# Shaping a minibinder for a response regulator receiver domain

A glycine, with no side chain to offer, sits among leucines at this site on a response regulator receiver domain-containing protein from Mesorhizobium. Our binder has 68 residues. All structures here are models, so read every effect on binding as a prediction rather than a measurement.

Target: MYSVVLADDHPLLLRGLQGVLKAAPDFNVLAATASGVQALSLISDLRPDLAVLDVSMPNVGGLAIQRTVLKERLPVKVIFLTASLTGRQIADAISMGVWGILLKEYATEVLLDCMRQVASGEKWLPPELVARATSAGPCP

Starting binder: DDDDDDLDLDDYSEDDIRFFLSLFRRWLARARGNSRKYLRPFYEFFRPFFELFRRNPGYFLRVLREMQ

Here is the predicted structure of the unmutated complex.
């Protein structure tokens, strides 16, 4: 049983994610929020095993949360669930040590597989997304 | 389902509804090639939409028509 915090500023999508995880016996959602500020507080206080975060939340987005996780050495493994990412955003996420990246439109297909792989200690970085980050060239 | 009892259309903006429906339509566009192994996570993910639609058919039919 792995503990999870969910954050996404689309409340109906957030409700759908909770439904998927409630039906999965290996995950326990400790909290779900539409606020990135609250998500960071929950991650710090509850110390979940996993956090599934939207990148594009107002005020405090997923990349800012991951930066804080890295800086403060919080034990959470962060997975980005996002509508779209640029190659630069993917490269930034990878460089900050994010554990997974997936697109919202594929969530019904791959979210549980992604979360299980990350919980087991392996990163979920789809080769097509990694290729987009590296095909922007060797752009340091 | 106990989780669906607190669903209220007024808690969701039309932009949130349209965004969620855009994900549903993209899934349907792919479903002709999808295996049945995704049916349970699909149903659980979209359950709030199905319940809100059942309770508010006129609203959702209007929104779907406008998204054409």
């Amino acid at each position: 049983m792995y503990s999870v915090v969910l954050a996404d500023d689309h409340p109906l999508l957030l409700r759908g994610l909770q439904g998927v995880l409630k039906a999965a016996p290996d995950f326990n959602v400790l909290a779900a929020t539409a606020s990135g500020v609250q998500a960071l507080s929950l991650i710090s206080d509850l110390r979940p095993d996993l956090a599934v975060l939207d990148v594009s939340m107002p005020n405090v987005g997923g990349l800012a949360i991951q930066r804080t996780v890295l800086k403060e050495r919080l034990p959470v493994k962060v997975i980005f669930l996002t509508a779209s990412l640029t190659g630069r955003q993917i490269a930034d996420a990878i460089s900050m040590g994010v554990w997974g990246i997936l697109l919202k439109e594929y969530a019904t297909e791959v979210l549980l597989d992604c979360m299980r792989q990350v919980a087991s200690g392996e990163k979920w970085l789809p080769p097509e997304l990694v290729a987009r980050a590296t095909s922007a060239g060797p752009c340091p | 389902d106990d989780d669906d009892d607190d669903l209220d259309l007024d808690d969701y903006s039309e932009d949130d509804i349209r965004f969620f429906l855009s994900l549903f339509r993209r899934w349907l566009a792919r479903a002709r090639g999808n295996s049945r192994k995704y049916l349970r996570p699909f149903y659980e993910f979209f359950r709030p939409f199905f319940e809100l639609f059942r309770r508010n058919p006129g609203y959702f039919l209007r929104v779907l028509r406008e998204m054409q």

Each design modifies the working design, meaning the best so far. Residues belong to the binder unless labelled as the target's.

## D16E + F20L + F45E

Q: True or false: D16E + F20L + F45E would cost predicted binding.

A: True, and heavily; no reliable pose emerges. Asp16 originally touches target Pro11, and Phe20 target Leu12 and Leu13. Phe45 covers target Leu13, Gly16, Leu17, Val20 and Thr108, a largely nonpolar patch that probably resists glutamate's charge.

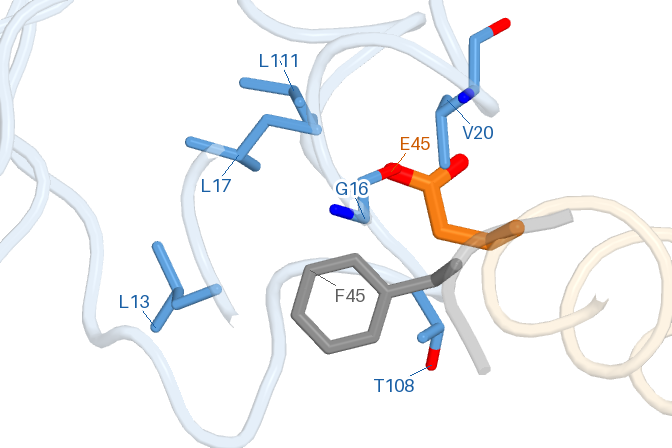
F45E overlaid on the earlier pose near target Leu13, Gly16 and Val20, with the old side chain gray, the new orange and target residues blue. These views use one predicted model apiece and draw its polar contacts as dashes; a bond that most other predictions lack is treated as absent in the text.

## D6E + F20I + Y38F

Q: Would D6E + F20I + Y38F change modelled binding?

A: Essentially no. Glu6 preserves the salt bridge to target Arg15 and adds a backbone hydrogen bond, while Ile20 still meets target Leu12 and Leu13. Phe38 loses tyrosine's contact with target Glu109. The start remains the working design.

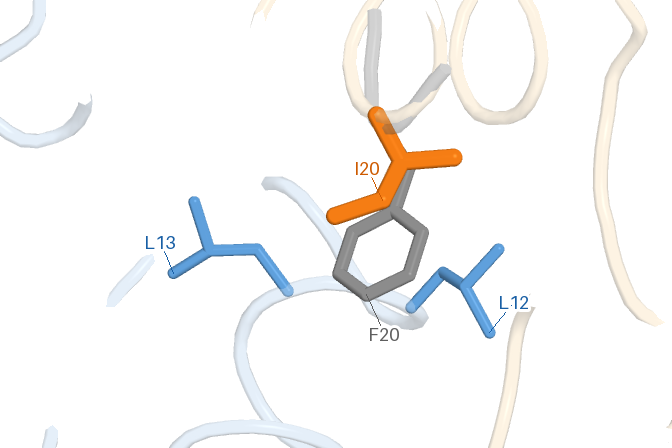
F20I beside target Leu12 and Leu13.

## D16L + L23K + W27S

Q: What would you expect D16L + L23K + W27S to do to binding?

A: Probably weaken it greatly, with no dependable pose. Besides replacing Asp16, this alters Leu23, which lies against target Lys104 and Glu105, and removes Trp27, which hydrogen-bonds to target Thr108. Any of the three could be responsible.

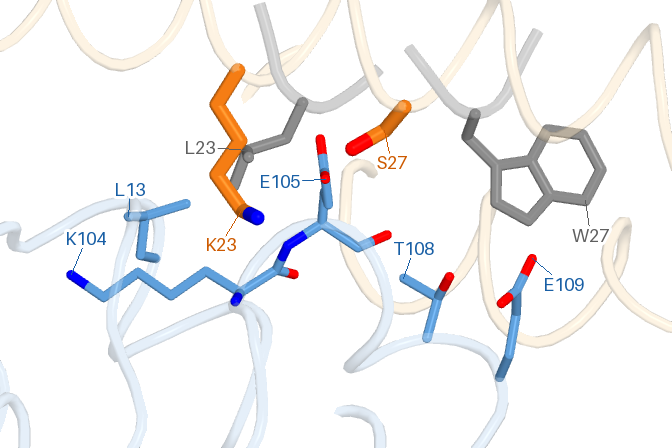
L23K + W27S near target Lys104, Glu105 and Thr108.

## Y12F + I17Y

Q: What's Y12F + I17Y likely to do to binding?

A: Likely diminish it sharply. Loop residue 12 still rests on target Pro11 and Leu12, and Tyr17 meets that leucine more fully than isoleucine does. These contacts leave the drop unexplained.

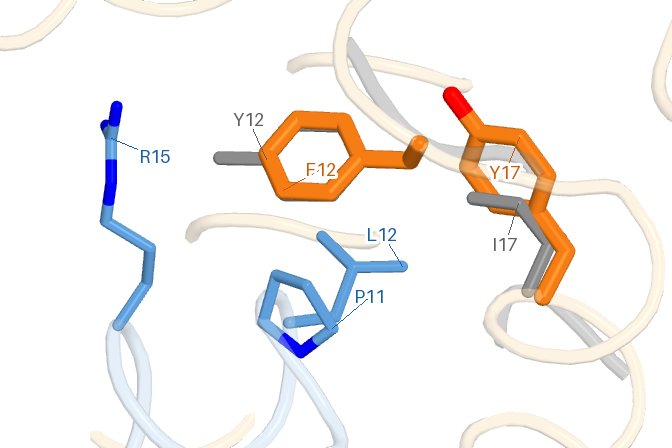
Y12F + I17Y near target Pro11, Leu12 and Arg15.

## F20V + R54K

Q: With F20V + R54K, is the predicted binder stronger or weaker?

A: Stronger, and this becomes the working design. Val20, in the first helix, keeps its contacts with target Leu12 and Leu13, and Phe49 now reaches target Leu12. The smaller side chain may make room, though R54K, without lasting target contact, could also contribute.

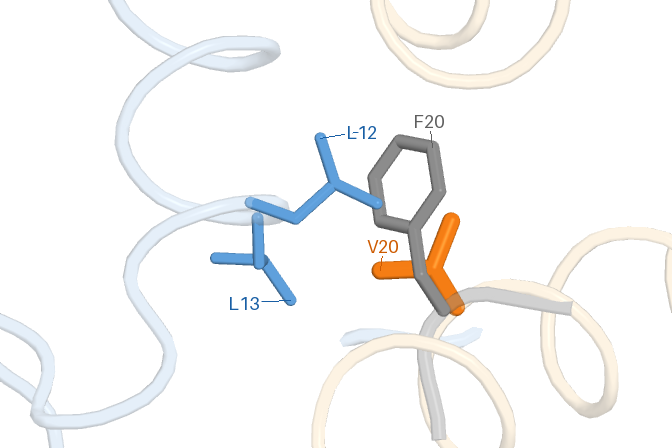
F20V against target Leu12 and Leu13.

## F19L + R26K + Y38Q

Q: Is F19L + R26K + Y38Q expected to enhance or reduce affinity?

A: Neither, so the working design stays. Leu19 retains target His10 and Leu13 but not Ala83 or Lys104. Lys26 keeps the salt bridge to target Glu105. Gln38 lets go of target Glu109, and Trp27's hydrogen bond disappears.

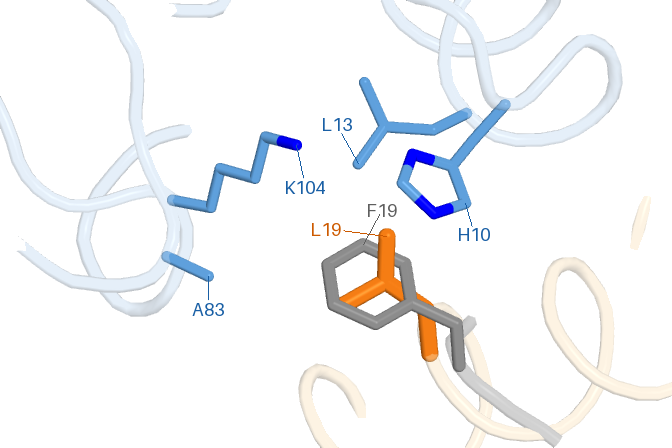
F19L with target His10, Leu13, Ala83 and Lys104.

## R26Y + Y38R

Q: True or false: R26Y + Y38R would cost predicted binding.

A: True. Arg38 trades tyrosine's packing for a hydrogen bond to target Glu109's backbone and a salt bridge to target Asp113. However, uncharged Tyr26 cannot form a salt bridge with target Glu105, which may outweigh those gains.

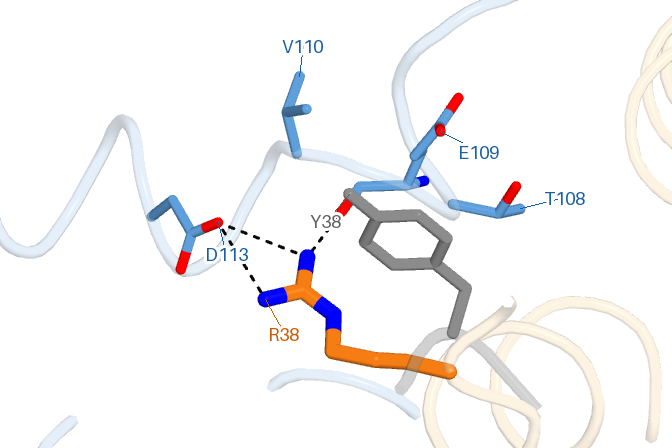
Y38R near target Glu109 and Asp113.

## D3Y + D16L

Q: Would D3Y + D16L change modelled binding?

A: Yes, it is much weaker. Tyr3 forfeits aspartate's backbone hydrogen bond to target Arg15 and salt bridge to target Lys22. Leu16 shifts from target Pro11 to His10. Losing acidic groups near this basic edge is a plausible cause.

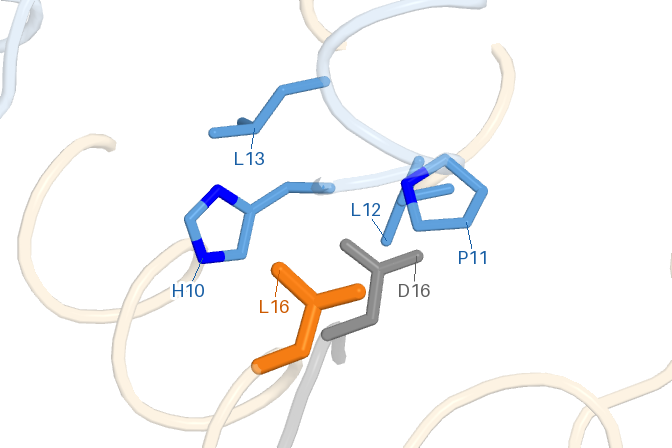
D16L near target His10, Pro11 and Leu12.

## V20I + F45L

Q: What would you expect V20I + F45L to do to binding?

A: Probably nothing, and neither is kept. Ile20 meets the same target leucines, and Leu45 covers the same patch around target Gly16. Nonpolar character apparently matters more there than an aromatic ring.

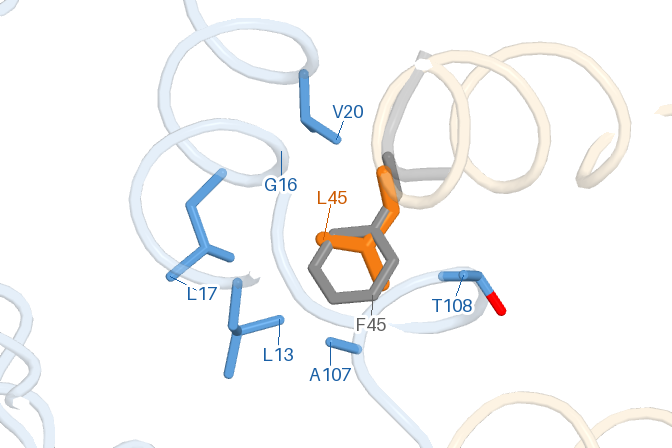
F45L by target Leu13, Gly16, Leu17 and Val20.

## Y12W + Y38H

Q: What's Y12W + Y38H likely to do to binding?

A: Likely diminish it greatly. Trp12 still touches target Pro11 and Leu12, and His38 target Glu109. Yet Leu7 leaves target Arg15 and Phe49 leaves target Leu12, so tryptophan's bulk may disturb its neighbors.

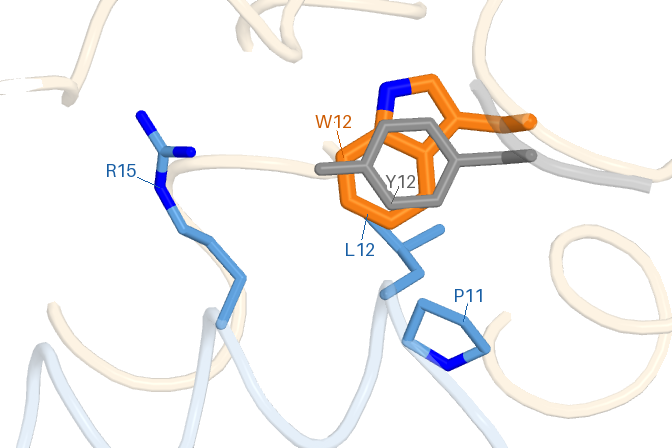
Y12W near target Pro11, Leu12 and Arg15.

## R30E + E44D

Q: With R30E + E44D, is the predicted binder stronger or weaker?

A: Weaker. Arg30 hydrogen-bonds to target Glu105's backbone, touches target Tyr106 and pairs with target Glu109. Glu30 gives all that up and probably repels target Glu105. The shorter Asp44 keeps target Val20 but loses Ala23.

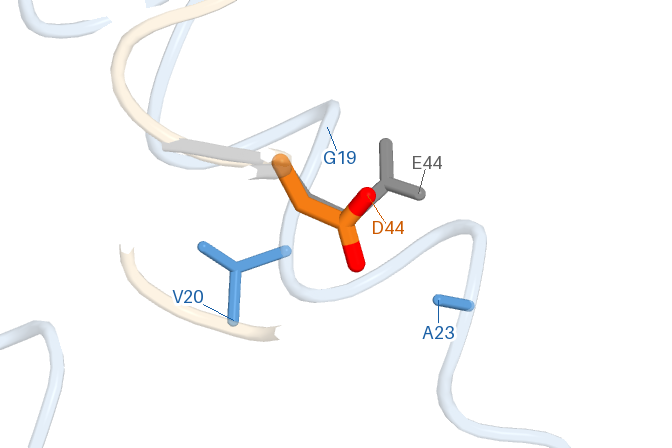
E44D near target Gly19, Val20 and Ala23.

## F19L + F49L

Q: Is F19L + F49L expected to enhance or reduce affinity?

A: Enhance it, giving a new working design. Leu19 again keeps only target His10 and Leu13. Leu49 merely grazes target Leu12, where phenylalanine sits closer, while Pro48 gains target Gly16. Smaller side chains may let the helices settle better.

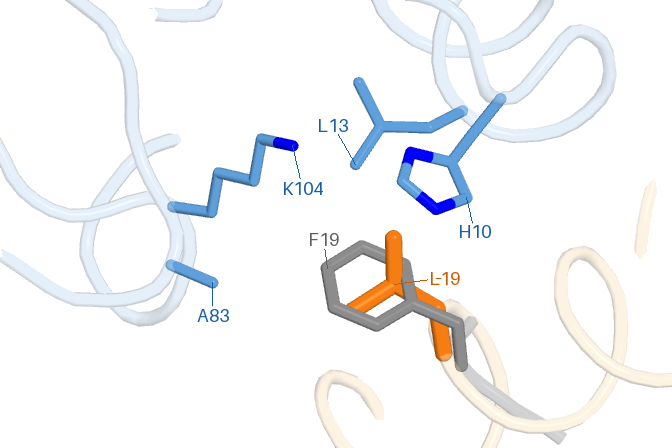
F19L with target His10, Leu13, Ala83 and Lys104.

## L7D + R40M

Q: True or false: L7D + R40M would cost predicted binding.

A: True. Asp7 abandons leucine's contact with target Arg15, and Asp3 loses its hydrogen bond there. Met40 gains closer contact with target Ala23 as Glu44 loses it. Leucine's packing may serve the loop better than another charge.

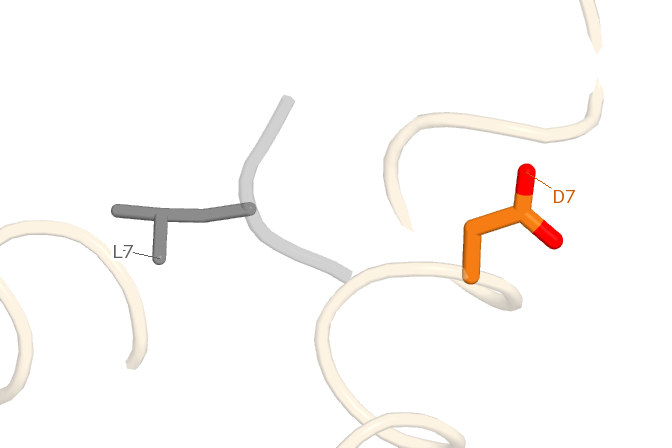
L7D with the old binder overlaid on the new pose, and no target residue close enough to draw.

## E44K + F45R + F46L

Q: Would E44K + F45R + F46L change modelled binding?

A: Yes, it is far weaker, with no credible pose. In the working design, Glu44 lies along target Gly19, Val20 and Ala23, and Phe46 touches target Thr108. Arg45 brings charge to the nonpolar patch; with F45E, this suggests neither sign suits it, although neither is tested alone.

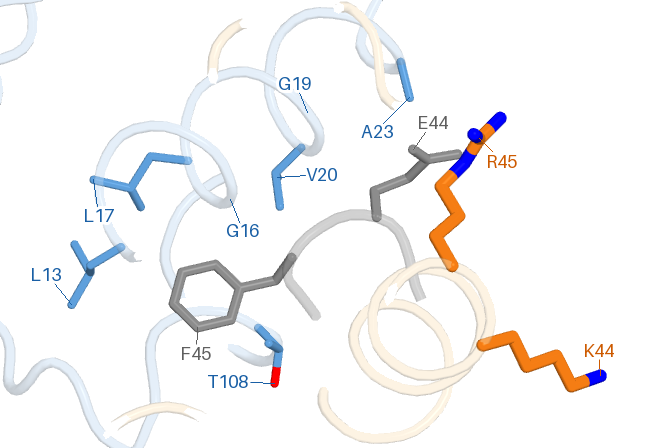
F45R + E44K overlaid on the earlier pose near target Gly16, Val20 and Ala23.

## K37E + Y38Q + P41T

Q: What would you expect K37E + Y38Q + P41T to do to binding?

A: Probably strengthen it, and all three are kept. Unlike lysine, Glu37 engages target Leu112 and forms a salt bridge with target Arg116, despite nearby target Asp113. Gln38 adds a hydrogen bond to target Glu109's backbone. Thr41 reaches target Val20 as well as Thr108, which Phe42 now touches too. The second helix seems to gain a broader hold.

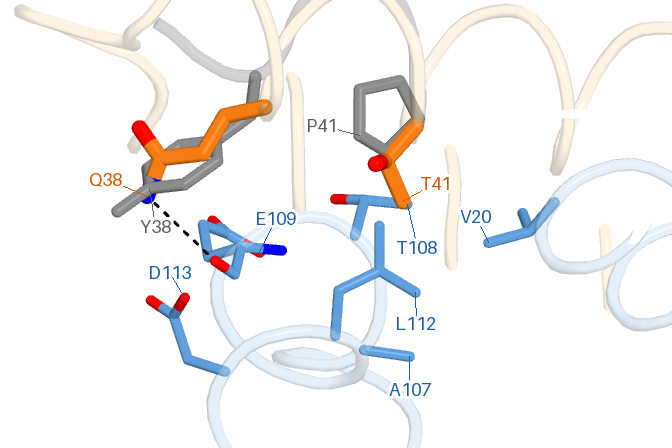
P41T + Y38Q near target Val20, Thr108 and Glu109.

## Y12F + R26K + A29P

Q: What's Y12F + R26K + A29P likely to do to binding?

A: Likely nothing, so the working design stands. Phe12 and Lys26 preserve their predecessors' contacts, and residue 29 stays off the target. Tolerance of Y12F here casts suspicion on I17Y in the earlier pairing.

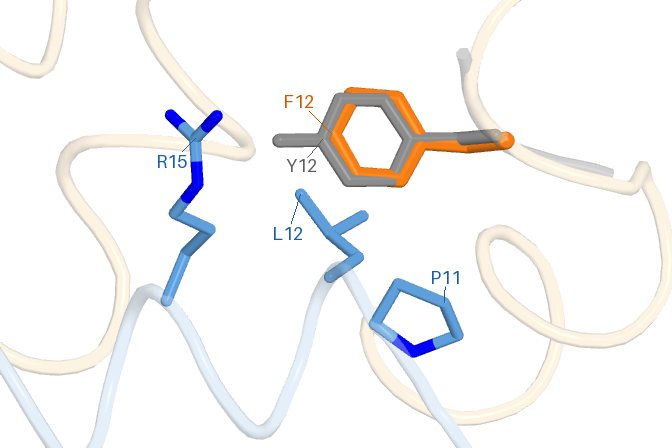
Y12F near target Pro11, Leu12 and Arg15.

## D4Q + P48N + L49I

Q: With D4Q + P48N + L49I, is the predicted binder stronger or weaker?

A: Much weaker, although Ile49 sits closer to target Leu12. Asn48 loses proline's fit against target Arg15 and Gly16, and Gln4 drops a marginal contact with that arginine. Asp3's hydrogen bond and Asp6's salt bridge to it also vanish, suggesting this edge comes loose.

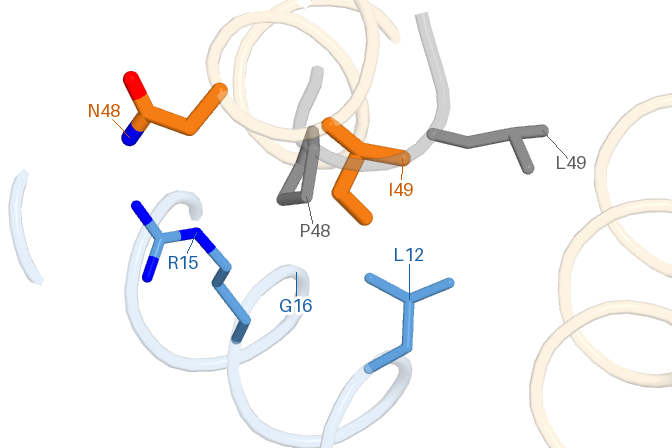
P48N + L49I near target Leu12, Arg15 and Gly16.

## What the target wants

The best design carries F19L + F20V + K37E + Y38Q + P41T + F49L + R54K. It has a confidently modelled interface and is predicted to bind far better than the start.

Final binder: DDDDDDLDLDDYSEDDIRLVLSLFRRWLARARGNSREQLRTFYEFFRPLFELFKRNPGYFLRVLREMQ

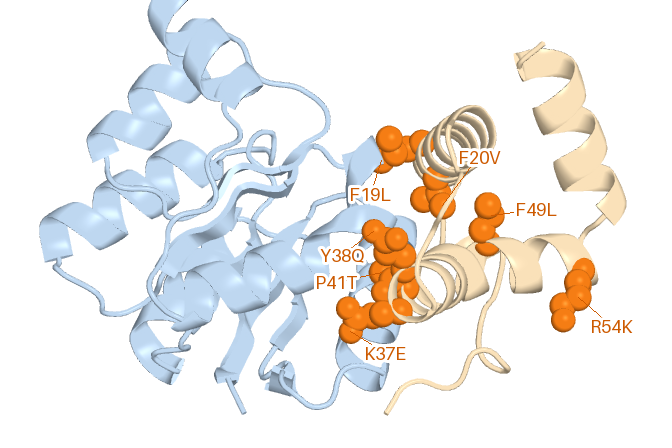
The final complex, with the target pale blue, the binder pale orange and side chains that differ from the start as orange spheres.

The predictions favor a nonpolar center: phenylalanine or leucine at binder position 45 over target Gly16, proline at 48, and modest aliphatic side chains at 19, 20 and 49 around target Leu12 and Leu13. Tyrosine or phenylalanine suits position 12.

At the rim, they favor positive residues at 26 and 30 facing target Glu105 and Glu109, with Leu23 and Trp27 retained. Asp3, an acid at 6 and Leu7 hold target Arg15, while Glu37, Gln38 and Thr41 together extend the interface toward target Arg116.

Because substitutions come in groups, the warnings are inferences: avoid charge at 45, acid at 30, extra bulk at 12 or 17, and replacing Asp16 or Pro48.